Biochemist: A tryptophan on a helix stands out at this site on putative 2'-deoxynucleoside 5'-phosphate N-hydrolase 1. The binder is a nanobody, numbered sequentially rather than by an antibody scheme.

The target is: MDIYFAGSIRGGRSDTALYADLIDVLENHGTVLTEHVGTDAVEKKEAVAGLTDVDIYEQDLAWLRQADVVVAEVTTPSLGVGYELGRAVAWEKPICCLYRPSSEHDLSAMIRGNDTVDLLEYETVAGVKADLEAFLHRH

The starting nanobody is: QLQLVESGGGLVQAGGSMRLSCAASRNIQSHLMGWHRQAPGKQRELVAKILVDKTGYADSVKGRFTISRDNTKNTVYLQMNSLKVEDTAVYYCAAYDLFLGKEYWGQGTQVTVSS

Co-folded model of the target and the binder:
Amino acid sequence: MDIYFAGSIRGGRSDTALYADLIDVLENHGTVLTEHVGTDAVEKKEAVAGLTDVDIYEQDLAWLRQADVVVAEVTTPSLGVGYELGRAVAWEKPICCLYRPSSEHDLSAMIRGNDTVDLLEYETVAGVKADLEAFLHRH
Amino acid sequence: QLQLVESGGGLVQAGGSMRLSCAASRNIQSHLMGWHRQAPGKQRELVAKILVDKTGYADSVKGRFTISRDNTKNTVYLQMNSLKVEDTAVYYCAAYDLFLGKEYWGQGTQVTVSS
Repeated sequence: MDIYFAGSIRGGRSDTALYADLIDVLENHGTVLTEHVGTDAVEKKEAVAGLTDVDIYEQDLAWLRQADVVVAEVTTPSLGVGYELGRAVAWEKPICCLYRPSSEHDLSAMIRGNDTVDLLEYETVAGVKADLEAFLHRH
Repeated sequence: QLQLVESGGGLVQAGGSMRLSCAASRNIQSHLMGWHRQAPGKQRELVAKILVDKTGYADSVKGRFTISRDNTKNTVYLQMNSLKVEDTAVYYCAAYDLFLGKEYWGQGTQVTVSS
């Protein structure tokens, strides 16, 4: 199964470590596809030289369309994640959103009020693992 | 943790060809993959890179080396043609997870080009 993982890197290093742990869980169930260039903070300038915004958009959108399911960490707001979720909803893909209520960020009504999206509130990867795996097994 | 294992190195005569392989322990489809080399007494240098289907090469190898990937095998290749004595180095495979900002390195494979 192909799993598209979406998440904002704007939450800093703690979110990055959390995403890595979530991706490790997902990798046991399928091939994980991500944005291949994060929205703001790629420090490997020589490595990405010659890569245009069109190149990034087209490839990431193709992976999103290819995916069997979408898993999105939605605690830190991101225009990119919101756009990807909108496209996935329109394509009728199974979507699981992961949200941490202890965050300073409120979850948008555009996500919380969408009954086609599975919403899992959590605080730790260990605490959400079983529910996340149940989502993957249903699809 | 992503692990990378290089293979295919060895001894080859100048003008010859060799193919290096880099096997990844998990999916690398979204990663920027690179081959680097380090000759004795020199700094490690990028030789070739691939992100999806976009490739780049150092000027010293352009036209002689070709990087490719097989995502079904989680493997990246470096085809080296028209080898020169100055291509002698330890060749390292690298994976750059540009989403998470992490990089992973293999332990290297020796390539020796004799005249």

Structural biologist: Every structure and binding effect here is computed, and none is measured. Each round is compared with the template, meaning the best design so far.

Biochemist: What does Phe99→Leu do in the nanobody's CDR3?

Structural biologist: It is predicted to impair binding. The phenylalanine nestles among the target's Phe5, Gly7, Ile9, Tyr19, Thr34 and Glu35. Leucine probably fills that pocket less well, but the variant cannot be placed reliably on the target, so its contacts are unknown. Phe99 stays.

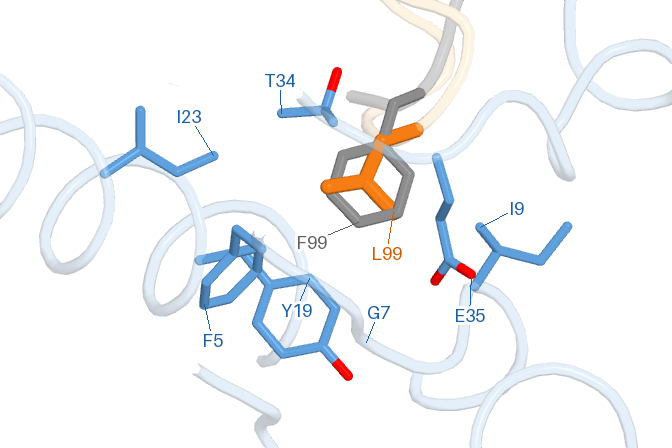
Phe99→Leu, with the old side chain gray, the new one orange, and target residues including Phe5, Ile9 and Tyr19 blue. Each close-up shows one of several predicted models, with close polar atoms joined by dashes; the text follows the consensus of the predictions, so the two can differ.

Biochemist: And Arg26→Tyr with Gln29→Val, in CDR1?

Structural biologist: Predicted binding is about the same, so the template stands. Tyrosine gives up arginine's salt bridge to target Asp24, while valine keeps target Leu33 and trades Trp63 for Thr31. The binder's Asn27 switches hydrogen-bond partners, and its Leu46 backbone gains a bond to target Glu46, so gains may offset losses.

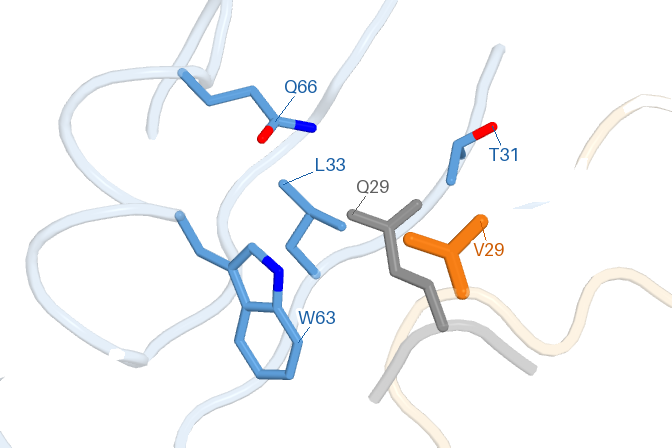
Gln29→Val beside target Thr31, Leu33, Trp63 and Gln66.

Biochemist: How about Leu51→Phe in the binder's CDR2?

Structural biologist: The modelled interaction gets stronger. Leucine lies against the target's His36 and its own Leu51; phenylalanine keeps both and also reaches Gln59 and the tryptophan, Trp63. A broad, nonpolar ring seems well suited to bridging this partly aromatic surface. Phe51 enters the template.

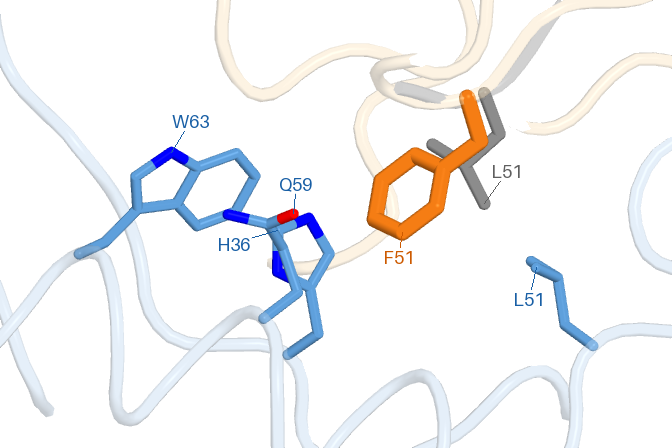
Binder Leu51→Phe among target His36, Leu51, Gln59 and Trp63.

Biochemist: Next door, what comes of Val52→Gly?

Structural biologist: That makes a better predicted binder, and it is carried forward. Valine rests on target Gln59 and Trp63, which glycine only grazes. However, the binder's Asn27 and Gln29 gain hydrogen bonds to target Glu27 and Gln66, and its Ser30 meets target Leu33. Removing bulk or freeing the backbone may let the neighbouring loop settle.

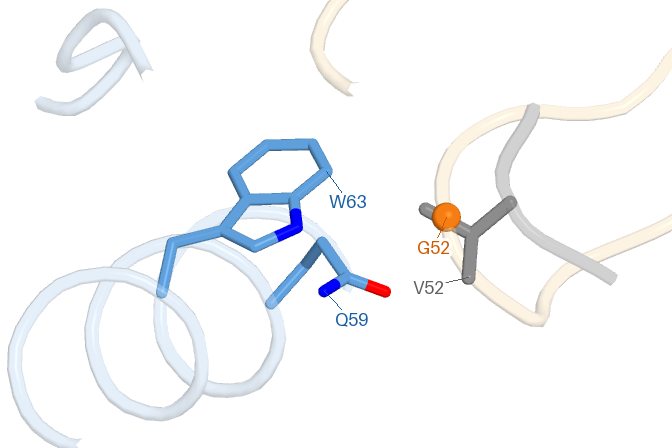
Val52→Gly next to target Gln59 and Trp63.

Biochemist: What about Phe51→Tyr together with Tyr96→Leu?

Structural biologist: The pair is predicted to diminish binding and is set aside. Tyr51 hydrogen-bonds to target Asp60 but loses His36. In CDR3, Tyr96 leans on target Ala47, whereas leucine merely brushes Ala47 and Val48. Either loss of packing could be responsible.

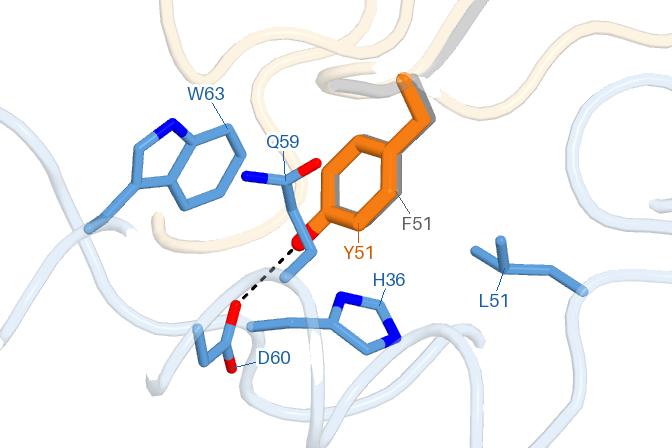
Phe51→Tyr with target His36, Gln59, Asp60 and Trp63.

Biochemist: How do Lys49→Glu and Phe99→His fare?

Structural biologist: The modelled interaction gets much weaker, so neither is kept. Lys49 hydrogen-bonds to the target backbone at Ala47 and Ala49, and glutamate holds only Ala49. His99 bonds to the backbone of target Gly7 but loses Ile9, Tyr19 and Ile23. A polar ring probably suits that greasy pocket badly, though the charge reversal may share the blame.

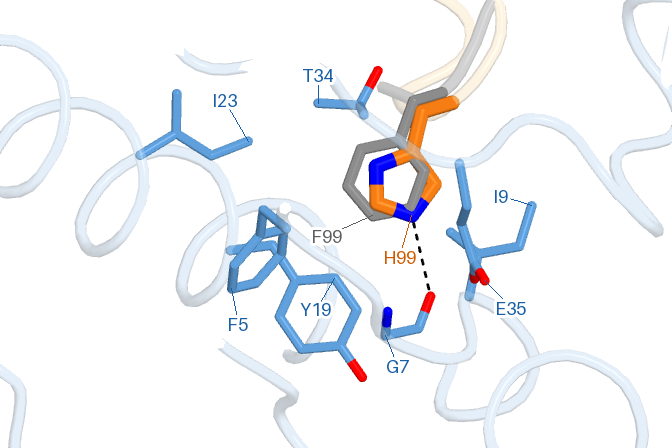
Phe99→His amid target Phe5, Gly7, Ile9, Tyr19 and Ile23.

Biochemist: What happens with Ser30→Gly in CDR1?

Structural biologist: It is a far poorer predicted binder, and serine stays. Serine touches target Leu33 and Trp63 and hydrogen-bonds to both the backbone and side chain of Thr34. Glycine retains only a bond from its backbone to target His36. The binder's Asn27, Gln29 and Lys54 also lose polar contacts, suggesting that this small hydroxyl side chain anchors a wider region.

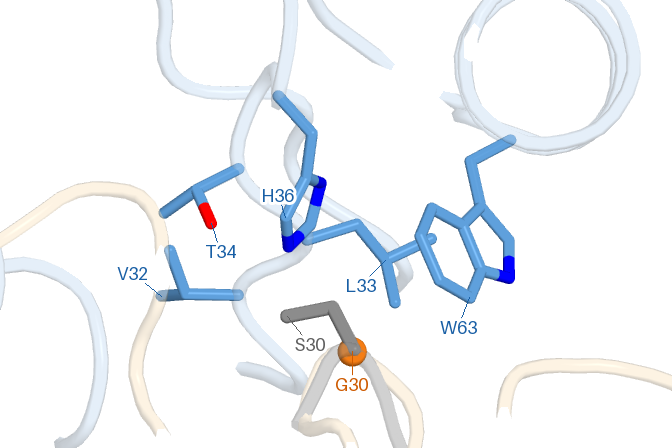
Ser30→Gly near target Leu33, Thr34, His36 and Trp63.

Biochemist: And the round combining Phe51→Leu with Gly52→Ala?

Structural biologist: Together they are predicted to impair binding, leaving the template as it is. The leucine reaches only the target's Leu51, giving up His36, Gln59 and Trp63, while alanine settles against target Gln59. The binder's Asp53 also loses its backbone hydrogen bond to that glutamine. This round alone cannot separate the substitutions.

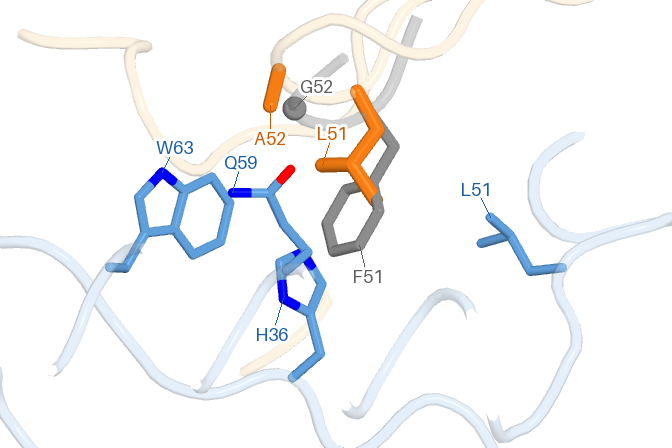
Phe51→Leu and Gly52→Ala with target His36, Leu51, Gln59 and Trp63.

Biochemist: What does Glu103→Gln do in CDR3?

Structural biologist: The modelled interaction weakens, so glutamate remains. The local contacts don't explain this well: Glu103 has no stable partner in the template, and glutamine hardly reaches target Lys44. Glu103 does form a salt bridge with that lysine in the starting design, so a longer-range attraction is plausible.

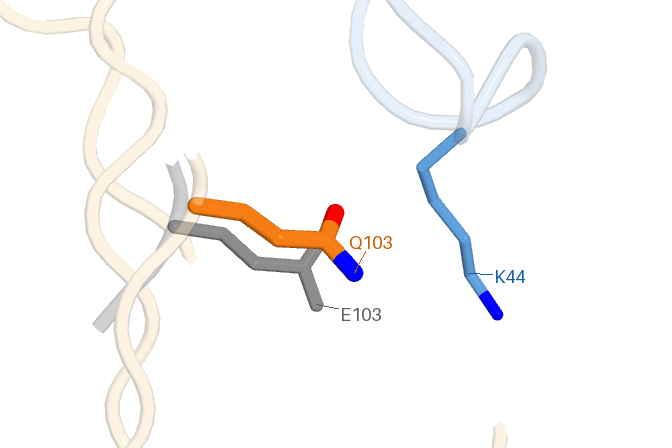
Glu103→Gln and target Lys44.

Biochemist: How about Lys49→Gln with Phe51→Ser?

Structural biologist: This variant is a poorer predicted binder and is dropped. Gln49 bonds to the target backbone at Val48 instead of Ala47 and Ala49. Ser51 hydrogen-bonds to target His36 and Gln59 but loses Trp63. New polar bonds apparently fail to replace what the ring and lysine provide together.

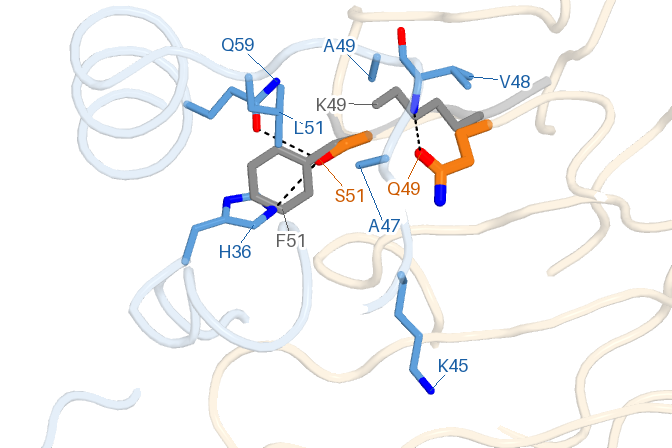
Phe51→Ser and Lys49→Gln with target His36, Ala47, Val48, Ala49 and Gln59.

Biochemist: What follows from Leu100→Val in CDR3?

Structural biologist: It is predicted to diminish binding sharply, so leucine is retained. Leucine spans Thr16 and Ala20 on a target helix, while the shorter valine reaches only Thr16. Hydrogen bonds from the binder's Asn27, Gln29 and Asp53 disappear, and its Glu103 comes near the like-charged target Glu43. Losing that reach may shift the whole nanobody.

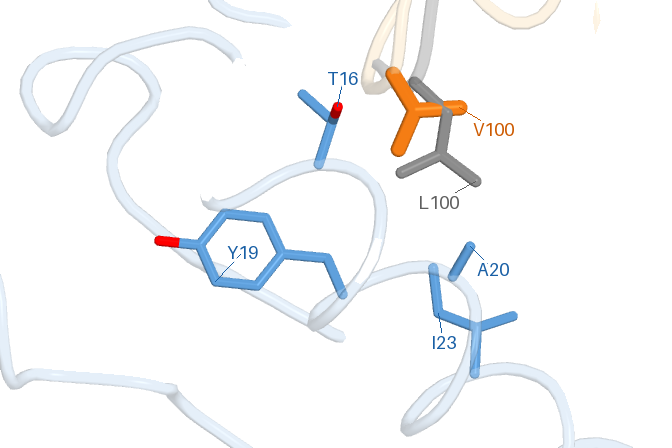
Leu100→Val beside target Thr16, Tyr19, Ala20 and Ile23.

Biochemist: And Leu32→Glu in CDR1?

Structural biologist: The modelled interaction gets weaker, and the template keeps Leu32. Leucine covers target Ala47 and Val48, whereas glutamate finds no lasting contact. Those nonpolar side chains presumably offer a carboxylate nothing in return for shedding its water.

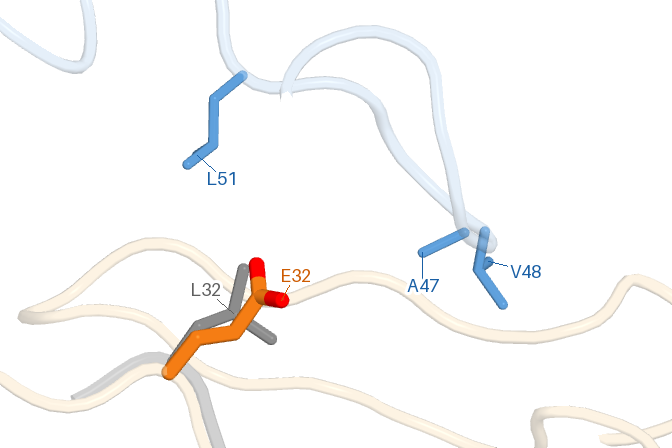
Leu32→Glu near target Ala47, Val48 and Leu51.

Biochemist: What does Phe51→Leu do on its own?

Structural biologist: It is predicted to impair binding, so Phe51 stays. Leucine holds the target's Leu51 and Trp63 but loses His36 and Gln59, and the binder's Asp53 backbone bond goes too. The ring's wider reach seems to matter with either valine or glycine next door.

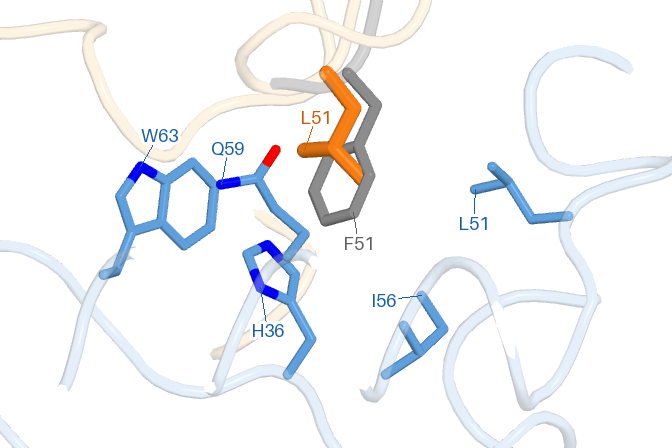
Phe51→Leu among target His36, Leu51, Gln59 and Trp63.

Biochemist: And Gly52→Ala alone?

Structural biologist: A poorer predicted binder results, and glycine is kept. The methyl group meets target Gln59, but the binder's Asp53 loses its bond to that residue, while its Gln29 and Ser30 let go of target Gln66 and Leu33. Since both alanine and valine trail glycine, this position probably needs close approach or glycine's backbone freedom.

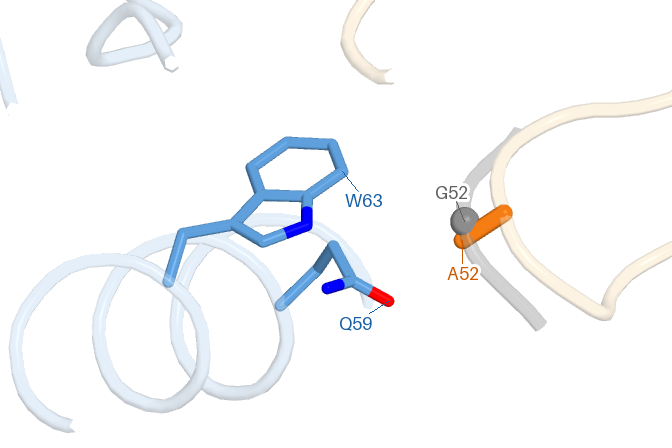
Gly52→Ala next to target Gln59 and Trp63.

Biochemist: What about Ser30→Thr with Lys54→Ile?

Structural biologist: The pair is predicted to boost binding, and both join the template. Threonine preserves serine's hydrogen bonds and, with its extra methyl, adds packing against target His36. Ile54 still touches target Asp55 but gives up lysine's salt bridges to Asp55 and Glu58. The binder's Leu100 also gains target Tyr19 and Ile23. Better packing may outweigh the lost charge pairs, although neither substitution can be credited alone.

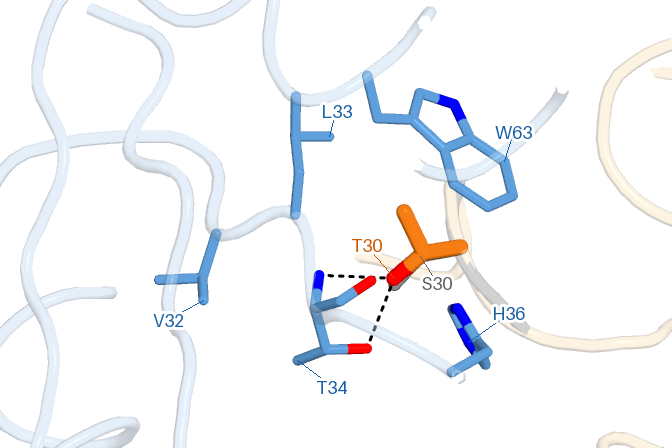
Ser30→Thr with target Leu33, Thr34, His36 and Trp63.

Biochemist: Which design comes out best overall?

Structural biologist: The one carrying Ser30→Thr, Leu51→Phe, Val52→Gly and Lys54→Ile. It is a far better predicted binder than the start, and its interface is modelled with confidence.

Its sequence is: QLQLVESGGGLVQAGGSMRLSCAASRNIQTHLMGWHRQAPGKQRELVAKIFGDITGYADSVKGRFTISRDNTKNTVYLQMNSLKVEDTAVYYCAAYDLFLGKEYWGQGTQVTVSS

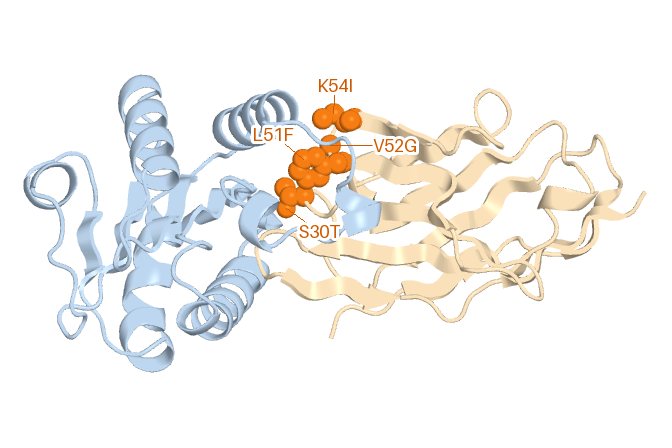
The whole final complex, with the target pale blue, the binder pale orange and the side chains that differ from the start as orange spheres.

Biochemist: So what does this target want from a binder?

Structural biologist: The predictions favor well-fitted nonpolar side chains around a hydrogen-bonded anchor. In CDR3, that means Phe99 in the pocket lined by target Phe5, Ile9 and Tyr19, and Leu100 reaching along the helix to target Ala20. In CDR2, they favor Phe51 against target His36 and Trp63, followed by glycine. In CDR1, they favor a small hydroxyl side chain at position 30 to bond with target Thr34, and leucine at 32 over target Ala47 and Val48.

Glu103 is preferred to glutamine, while support for Lys49, and for Thr30 with Ile54, comes only from paired substitutions. The predictions argue against smaller side chains at binder positions 51, 99 and 100, adding one at 52, removing the one at 30, or placing a negative charge at 32. Where a variant trades ring packing for new hydrogen bonds, its modelled binding is weaker.